The target was the 15-hydroxyprostaglandin dehydrogenase [NAD(+)]-like protein of Pomacea canaliculata.

Target sequence: MRRDRGGRGGVIINVASRAGTHIYSFLPTYSASKHAVVGFTTSLAMGPDQRNHGVRWCCLCPDAIQTSAASNKDLTSHPELAKQYVQKHGAMPISQVVQAVMKLIRDPDNNCAILEVSHEKGARYLRRQVVDRDDVSDVEVVDTY

Starting minibinder sequence: SSDEPHVEVVKYDDDGPGPVLTIELDEVDEDSLELRVITPDGEEERVIIDKDDLGNRDIIIVV

All structures and binding outcomes here were computed by a prediction model, and none was measured in the lab.

With S to P at position 2 of the binder, predicted binding to the target was maintained. S2 sat in the N-terminal loop with no lasting hold on the target, and the proline only brushed target R8. Elsewhere, binder P17 gained a contact with target T29. Proline stiffens a backbone, but so near the chain end there was probably little to gain from that. The starting design remained the parent, meaning the best design so far and the one on which the next mutant was built.

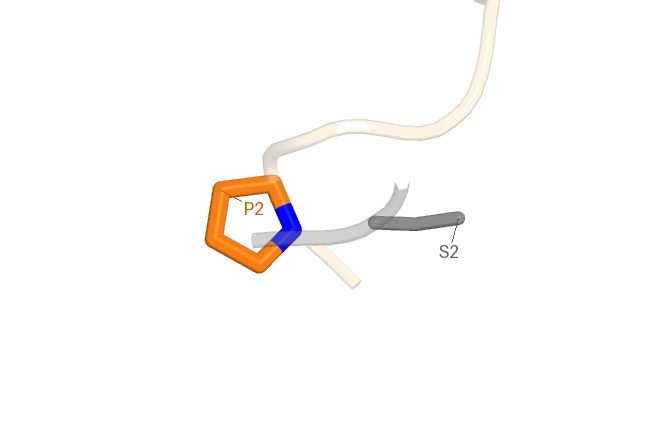
S to P at position 2, with no target residue near enough to draw; close-ups show the old side chain in gray, the new one in orange and target residues in blue. The close-ups each come from a single predicted structure, whose polar contacts are dashed; the text follows the consensus of the predictions, so the two can differ.

The next mutant combined E to L at position 4 with V to I at position 63, and its modelled binding persisted unchanged. Binder residue 4 made a hydrogen bond to target R8 through its backbone, which leucine could offer just as glutamate had. At the end of the binder's fifth strand, both V63 and I63 only grazed target V15. Neither change was kept.

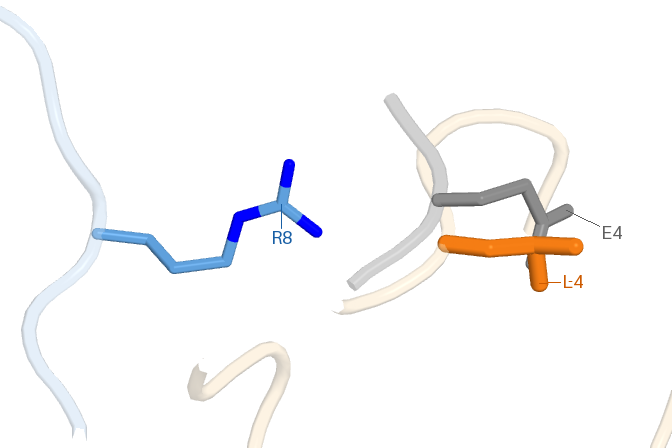
E to L at position 4, shown with target R8.

When V to I at position 37 was tried with V to A at position 47, binding rose, according to the model. Position 37, on the binder's third strand, faced the hydrophobic helix residues I94, V97 and V98 of the target, and the longer isoleucine kept that set. On the fourth strand, V47 had rested against target V98 and M102, whereas A47 reached only M102. Contacts from binder V20 to target Y30 and from binder R57 to target G9 disappeared. Adding bulk in one place and removing it nearby may have seated the strands better against the helix, though the contacts did not show why. This mutant became the parent.

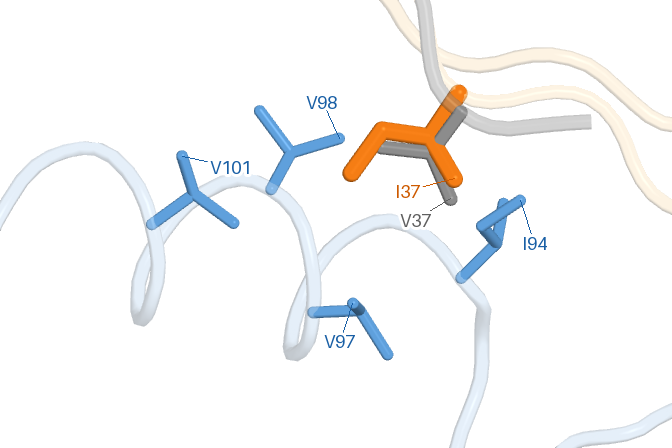
V to I at position 37, shown with target I94, V97, V98 and V101.

For the mutant with V to D at position 20 and E to S at position 45, predicted affinity rose relative to the parent. Neither residue at loop position 20 held the target consistently. On the fourth strand, S45 lay against target I94, S95 and V98, as E45 had, and binder R57 regained target G9. Burying a carboxylate beside hydrophobic side chains is costly, so a small neutral serine plausibly suited the spot better, although the two changes were not separated. Both were carried forward.

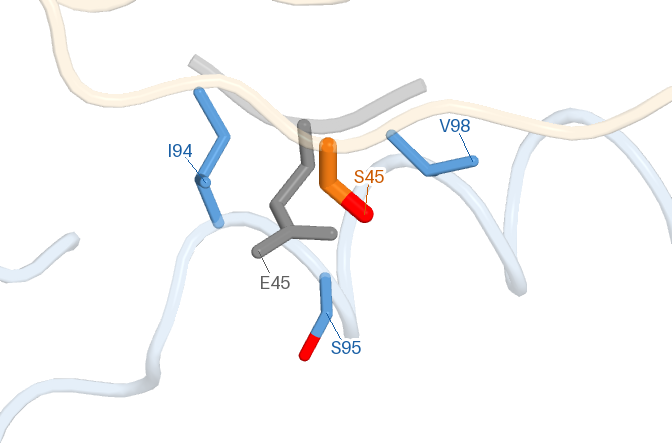
E to S at position 45, shown with target I94, S95 and V98.

Together, E to L at position 4 and P to V at position 5 weakened predicted binding. The backbone hydrogen bond from binder residue 4 to target R8 gave way to a faint touch, and V5 lacked even the light contact P5 had made with R8. Binder R57 and D58 also lost contacts with target G9 and M1, respectively. Since L4 had been tolerated in an earlier mutant, the suspicion fell on losing the proline, which may have held this loop in shape. The parent was retained.

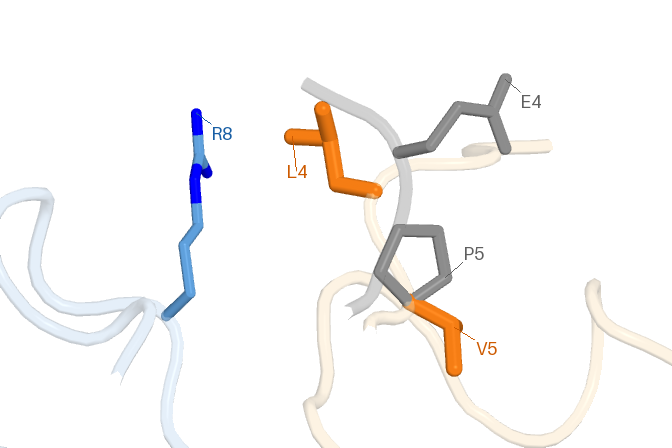
E to L at position 4 and P to V at position 5, shown with target R8.

The model judged P to D at position 5 with V to Y at position 62 to be detrimental. This was despite added contacts: binder D5 formed a salt bridge with target R8, and binder P17 met target L75. Y62, on the fifth strand, kept valine's backbone hydrogen bonds to target I13 and V15 and its contact with N14, while also reaching I12. The contacts did not explain the decline. The missing proline or the bulky ring could have been responsible, and both changes were dropped.

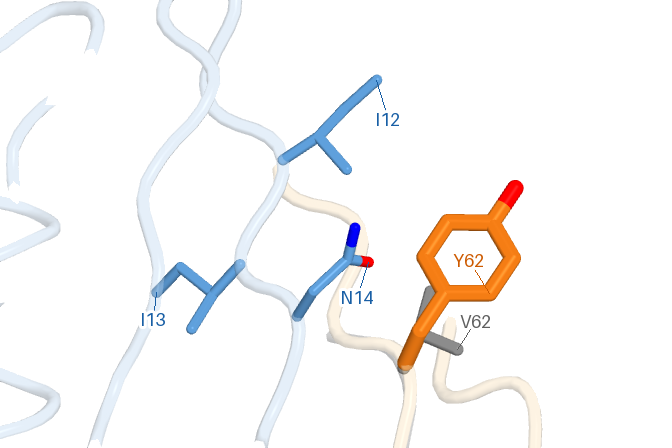
V to Y at position 62, shown with target I12, I13 and N14.

With L to V at position 35 and I to V at position 59, predicted binding was greatly reduced. Binder L35, on the third strand, had nestled against target V101 and M102, which the shorter valine could scarcely reach. V59, on the fifth strand, still met target V11 and I105, as isoleucine had. Each change removed a carbon from a hydrophobic contact. The visible loss was at position 35, but looser filling at 59 may have contributed. Neither was kept.

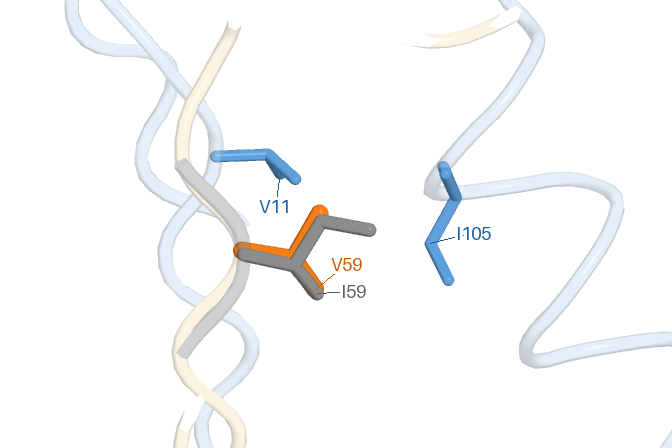
I to V at position 59, shown with target V11 and I105.

After G to P at position 18 and V to I at position 62, computed binding stayed as it was in the parent. Binder G18 had only skimmed target Y30 and L75, and proline gave up those loop contacts. I62 preserved the backbone bonds to target I13 and V15 and lay against I12 as well as N14, while binder D41 picked up target T67. Isoleucine, like valine, is β-branched and comfortable in a strand, which probably explained its easy fit. The parent stayed.

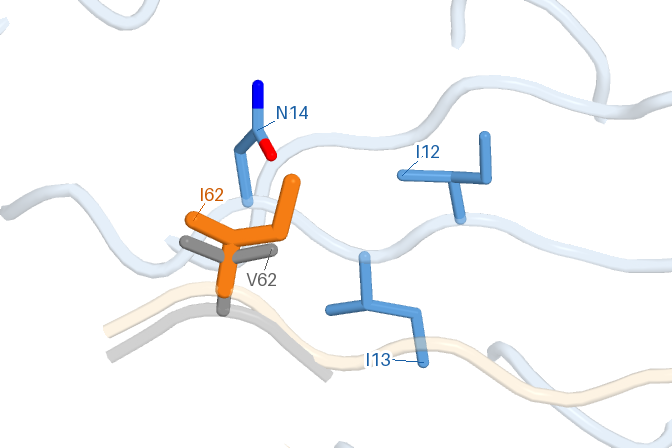
V to I at position 62, shown with target I12, I13 and N14.

When L to F at position 35 was tried alone, modelled binding dropped. The ring lay against target V98 instead of leucine's partners, V101 and M102. Nearby, binder S45 lost target V98 and binder A47 lost target M102, and binder R57 also left target G9. A new salt bridge from binder D53 to target R106 and a hydrogen bond from binder N56 to target R8 did not compensate. Phenylalanine seemed to be the wrong shape for this site and to disturb its neighbours, so L35 was retained.

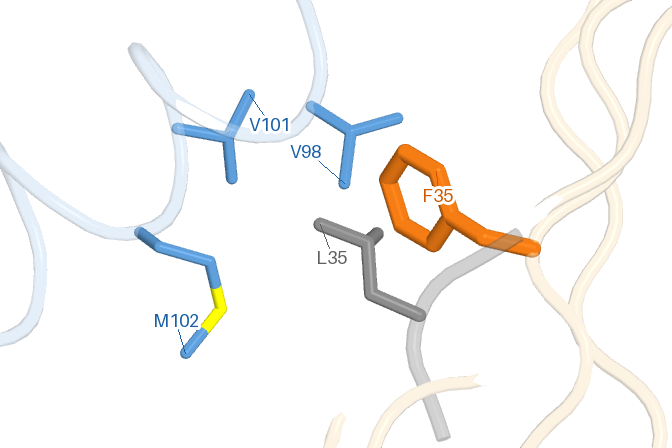
L to F at position 35, shown with target V98, V101 and M102.

For R to W at position 46, predicted affinity stayed level. Both side chains made only glancing contact with target V98, and binder S45 lost its own contact with that residue. Side chains alternate sides along a strand, so with 45 and 47 facing the target helix, 46 probably pointed away, where a large ring had little to bury against the target. The change was not adopted.

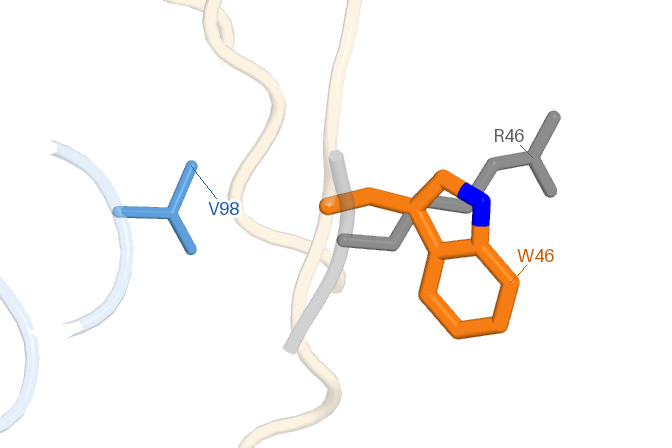
R to W at position 46, shown with target V98.

L to F at position 21 strengthened predicted binding. On the binder's second strand, leucine had reached only target I65. Phenylalanine kept I65 and extended to target V15, P62, I94 and V97, and binder D3 also came up against target R8. The ring appeared to fill a hydrophobic hollow between the target's strand, loop and helix that leucine had left partly empty. Because this change came alone, the gain could be assigned to it, and the mutant became the parent.

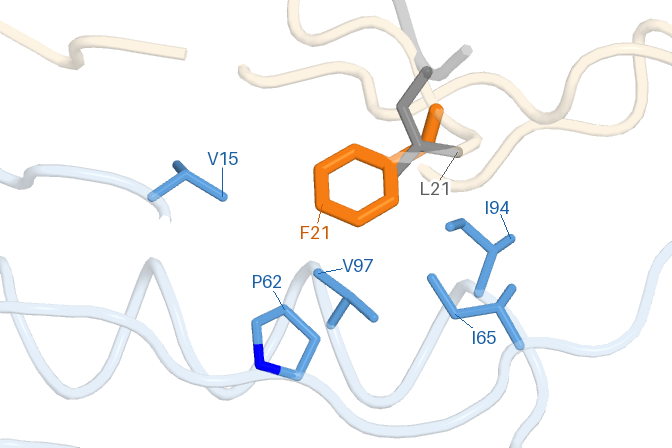
L to F at position 21, shown with target V15, P62, I65, I94 and V97.

The model's verdict on I to V at position 60 was that it was inconsequential. Valine kept the fifth strand's backbone hydrogen bonds to target V11 and I13 and the contact with target M1, although binder D3 lost its close contact with target R8. This position seemed to work mainly through its backbone, so one β-branched residue could replace another. I60 remained in the parent.

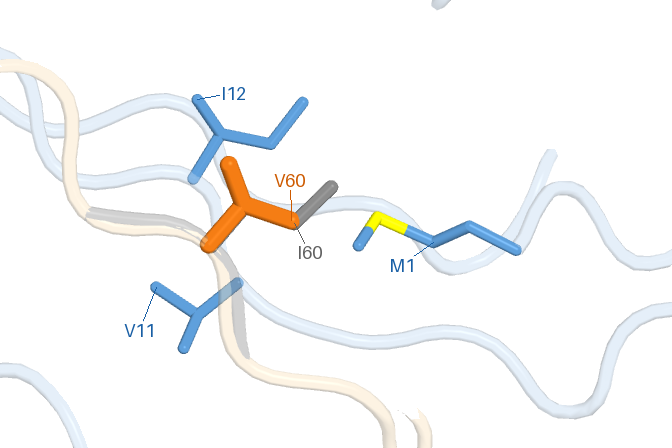
I to V at position 60, shown with target M1, V11 and I12.

With D to E at position 20 and L to I at position 35, expected binding was reduced. In the current parent, binder D20 made a hydrogen bond to target N72, and the longer glutamate bonded to target Y30 instead. Binder I35 kept target V101 but lost M102. Isoleucine matches leucine in size but branches closer to the backbone. Valine, phenylalanine and isoleucine had now all loosened the hold on M102, suggesting that leucine's shape mattered, though E20 may have shared the blame here. Both changes were discarded.

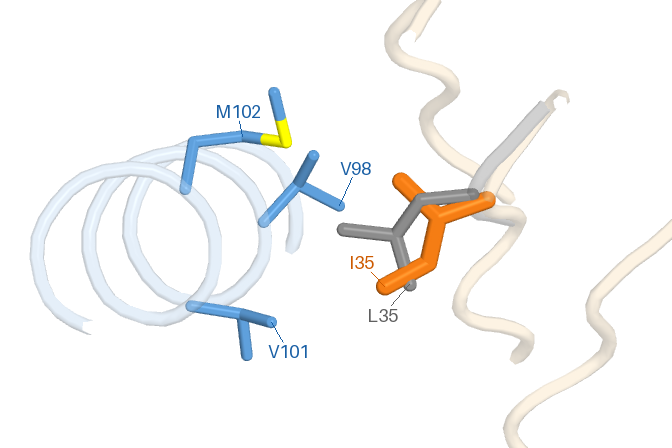
L to I at position 35, shown with target V98, V101 and M102.

After E to N at position 44 and V to P at position 62, predicted binding deteriorated sharply. Residue 44, on the fourth strand, only brushed target I94 in either form. Binder P62, however, lost the backbone bonds to target I13 and V15 and the contact with N14. Proline has no amide hydrogen to donate and fits poorly in a paired strand, making it the likely cause. The binder settled differently on the target, with its H6 now bonding to the backbone of target G9 and V11 and touching I12. Binder D3 lost target R8, including a salt bridge, and binder F21 lost target V15. The parent was kept.

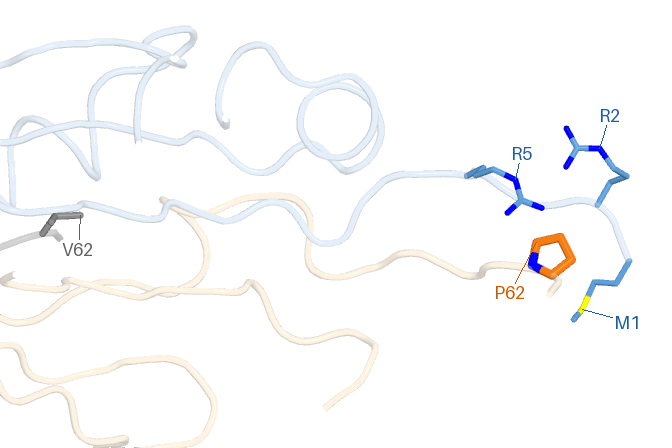
V to P at position 62, with the old binder laid onto the new pose and target M1, R2 and R5 drawn.

When P to N at position 40 was tried with V to Q at position 63, binding rose in the model. In the loop after the binder's third strand, P40 had lightly touched target T67, while N40 lightly touched target S71 and N72. Q63 rested against target V15, as valine did in the parent. The contacts offered no clear explanation. Polar amides might have suited these presumably more exposed positions, or the loop might have relaxed without proline. Both changes entered the parent.

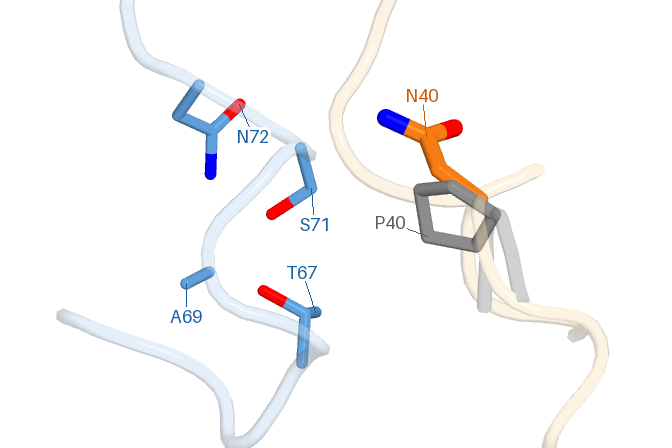
P to N at position 40, shown with target T67, A69, S71 and N72.

For I to V at position 37, which restored the starting residue, predicted affinity stayed level with the parent. Valine kept target V97 and V98, while both it and binder F21 lost target I94. Either β-branched residue therefore seemed adequate. This hinted that the earlier joint gain at positions 37 and 47 owed more to A47, although the surrounding design had since changed. I37 was retained.

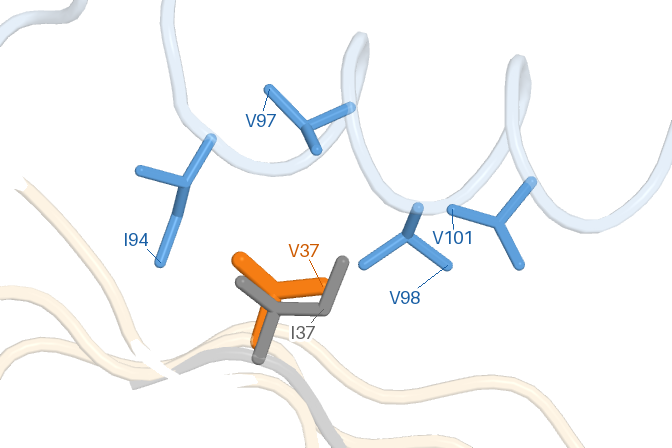
I to V at position 37, shown with target I94, V97, V98 and V101.

I to V at position 37 together with R to E at position 57 left computed binding unchanged. Binder V37 this time met target I94, V97 and V98. In the loop before the fifth strand, binder R57 had sat near the like charge of target R56. Glutamate formed salt bridges with target R3 and R56, kept G9 and added G10, while binder D20 gained target I65. The better charge match brought no evident benefit, perhaps because water competes well for surface charges. Neither change was carried forward.

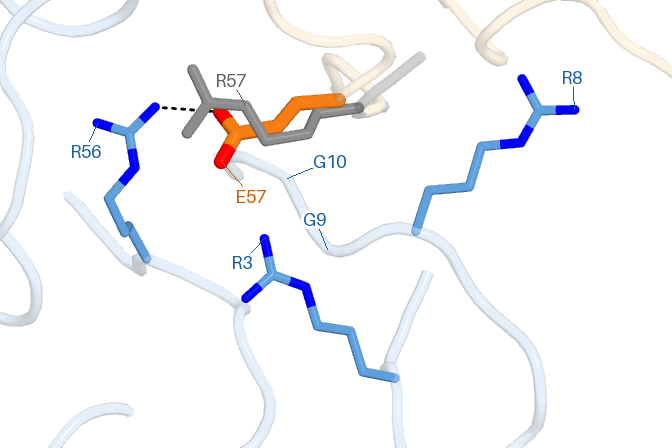
R to E at position 57, shown with target R3, R8, G9, G10 and R56.

The model found D to N at position 58 with I to Y at position 60 detrimental. Both fifth-strand residues kept their backbone pairing with the target and their contact with its M1. Binder N58 traded aspartate's hydrogen bond to the backbone of target M1 for one to G9, binder Y60 added target I12, and binder R57 lost target G9. Removing a negative charge beside the target's arginine-rich N-terminus may have hurt, as may the bulk of tyrosine, but the two could not be told apart. The parent stayed.

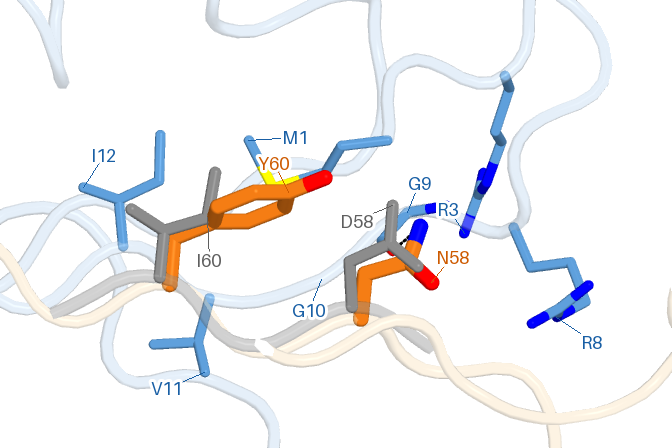
D to N at position 58 and I to Y at position 60, shown with target M1, R3, R8, G9, G10, V11 and I12.

With H to K at position 6 and V to P at position 62, predicted binding was greatly reduced. Neither residue at loop position 6 had a consistent partner on the target. Binder P62 touched target I12 but again forfeited the backbone bonds to I13 and V15. The binder moved, its Q63 leaving target V15 and its P17 meeting target Y30. Seeing the same disruption alongside a different companion change strongly suggested that proline broke an essential stretch of strand pairing. Neither change was kept.

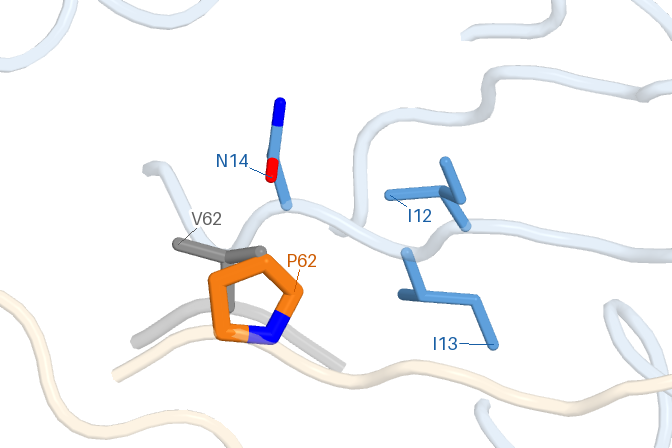
V to P at position 62, shown with target I12, I13 and N14.

The best design overall was the parent established by the changes at positions 40 and 63. It differed from the start by D20, F21, I37, N40, S45, A47 and Q63, and it was predicted to bind far better, with a confidently modelled interface.

Final sequence: SSDEPHVEVVKYDDDGPGPDFTIELDEVDEDSLELRIITNDGEESRAIIDKDDLGNRDIIIVQ

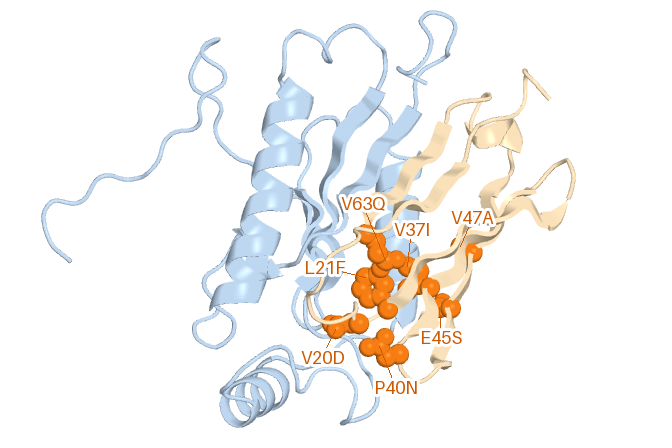
The whole final complex, with the target in pale blue, the binder in pale orange and the side chains that differ from the start as orange spheres.

For this target, the predictions favored a binder with an unbroken strand at positions 58 to 62, paired backbone to backbone with target G9, V11, I13 and V15. The preferred designs had aspartate at 58, isoleucine at 59 and 61, and valine or isoleucine at 60 and 62. Proline at 62 was the clearest thing to avoid, and mutants containing tyrosine at 60 or 62, or lacking P5, also fared worse, though each carried another change.

The predictions also favored a closely fitted hydrophobic surface over the target helix from I94 to I105. That meant phenylalanine at binder position 21 to fill the hollow beside target P62 and I65, leucine at 35 against target V101 and M102 rather than valine, isoleucine or phenylalanine, and either isoleucine or valine at 37. Small residues at 45 and 47 and polar ones at 20, 40 and 63 accompanied predicted gains, but only in pairs of changes. Mutants that added surface salt bridges or bulk at position 46 brought no predicted improvement.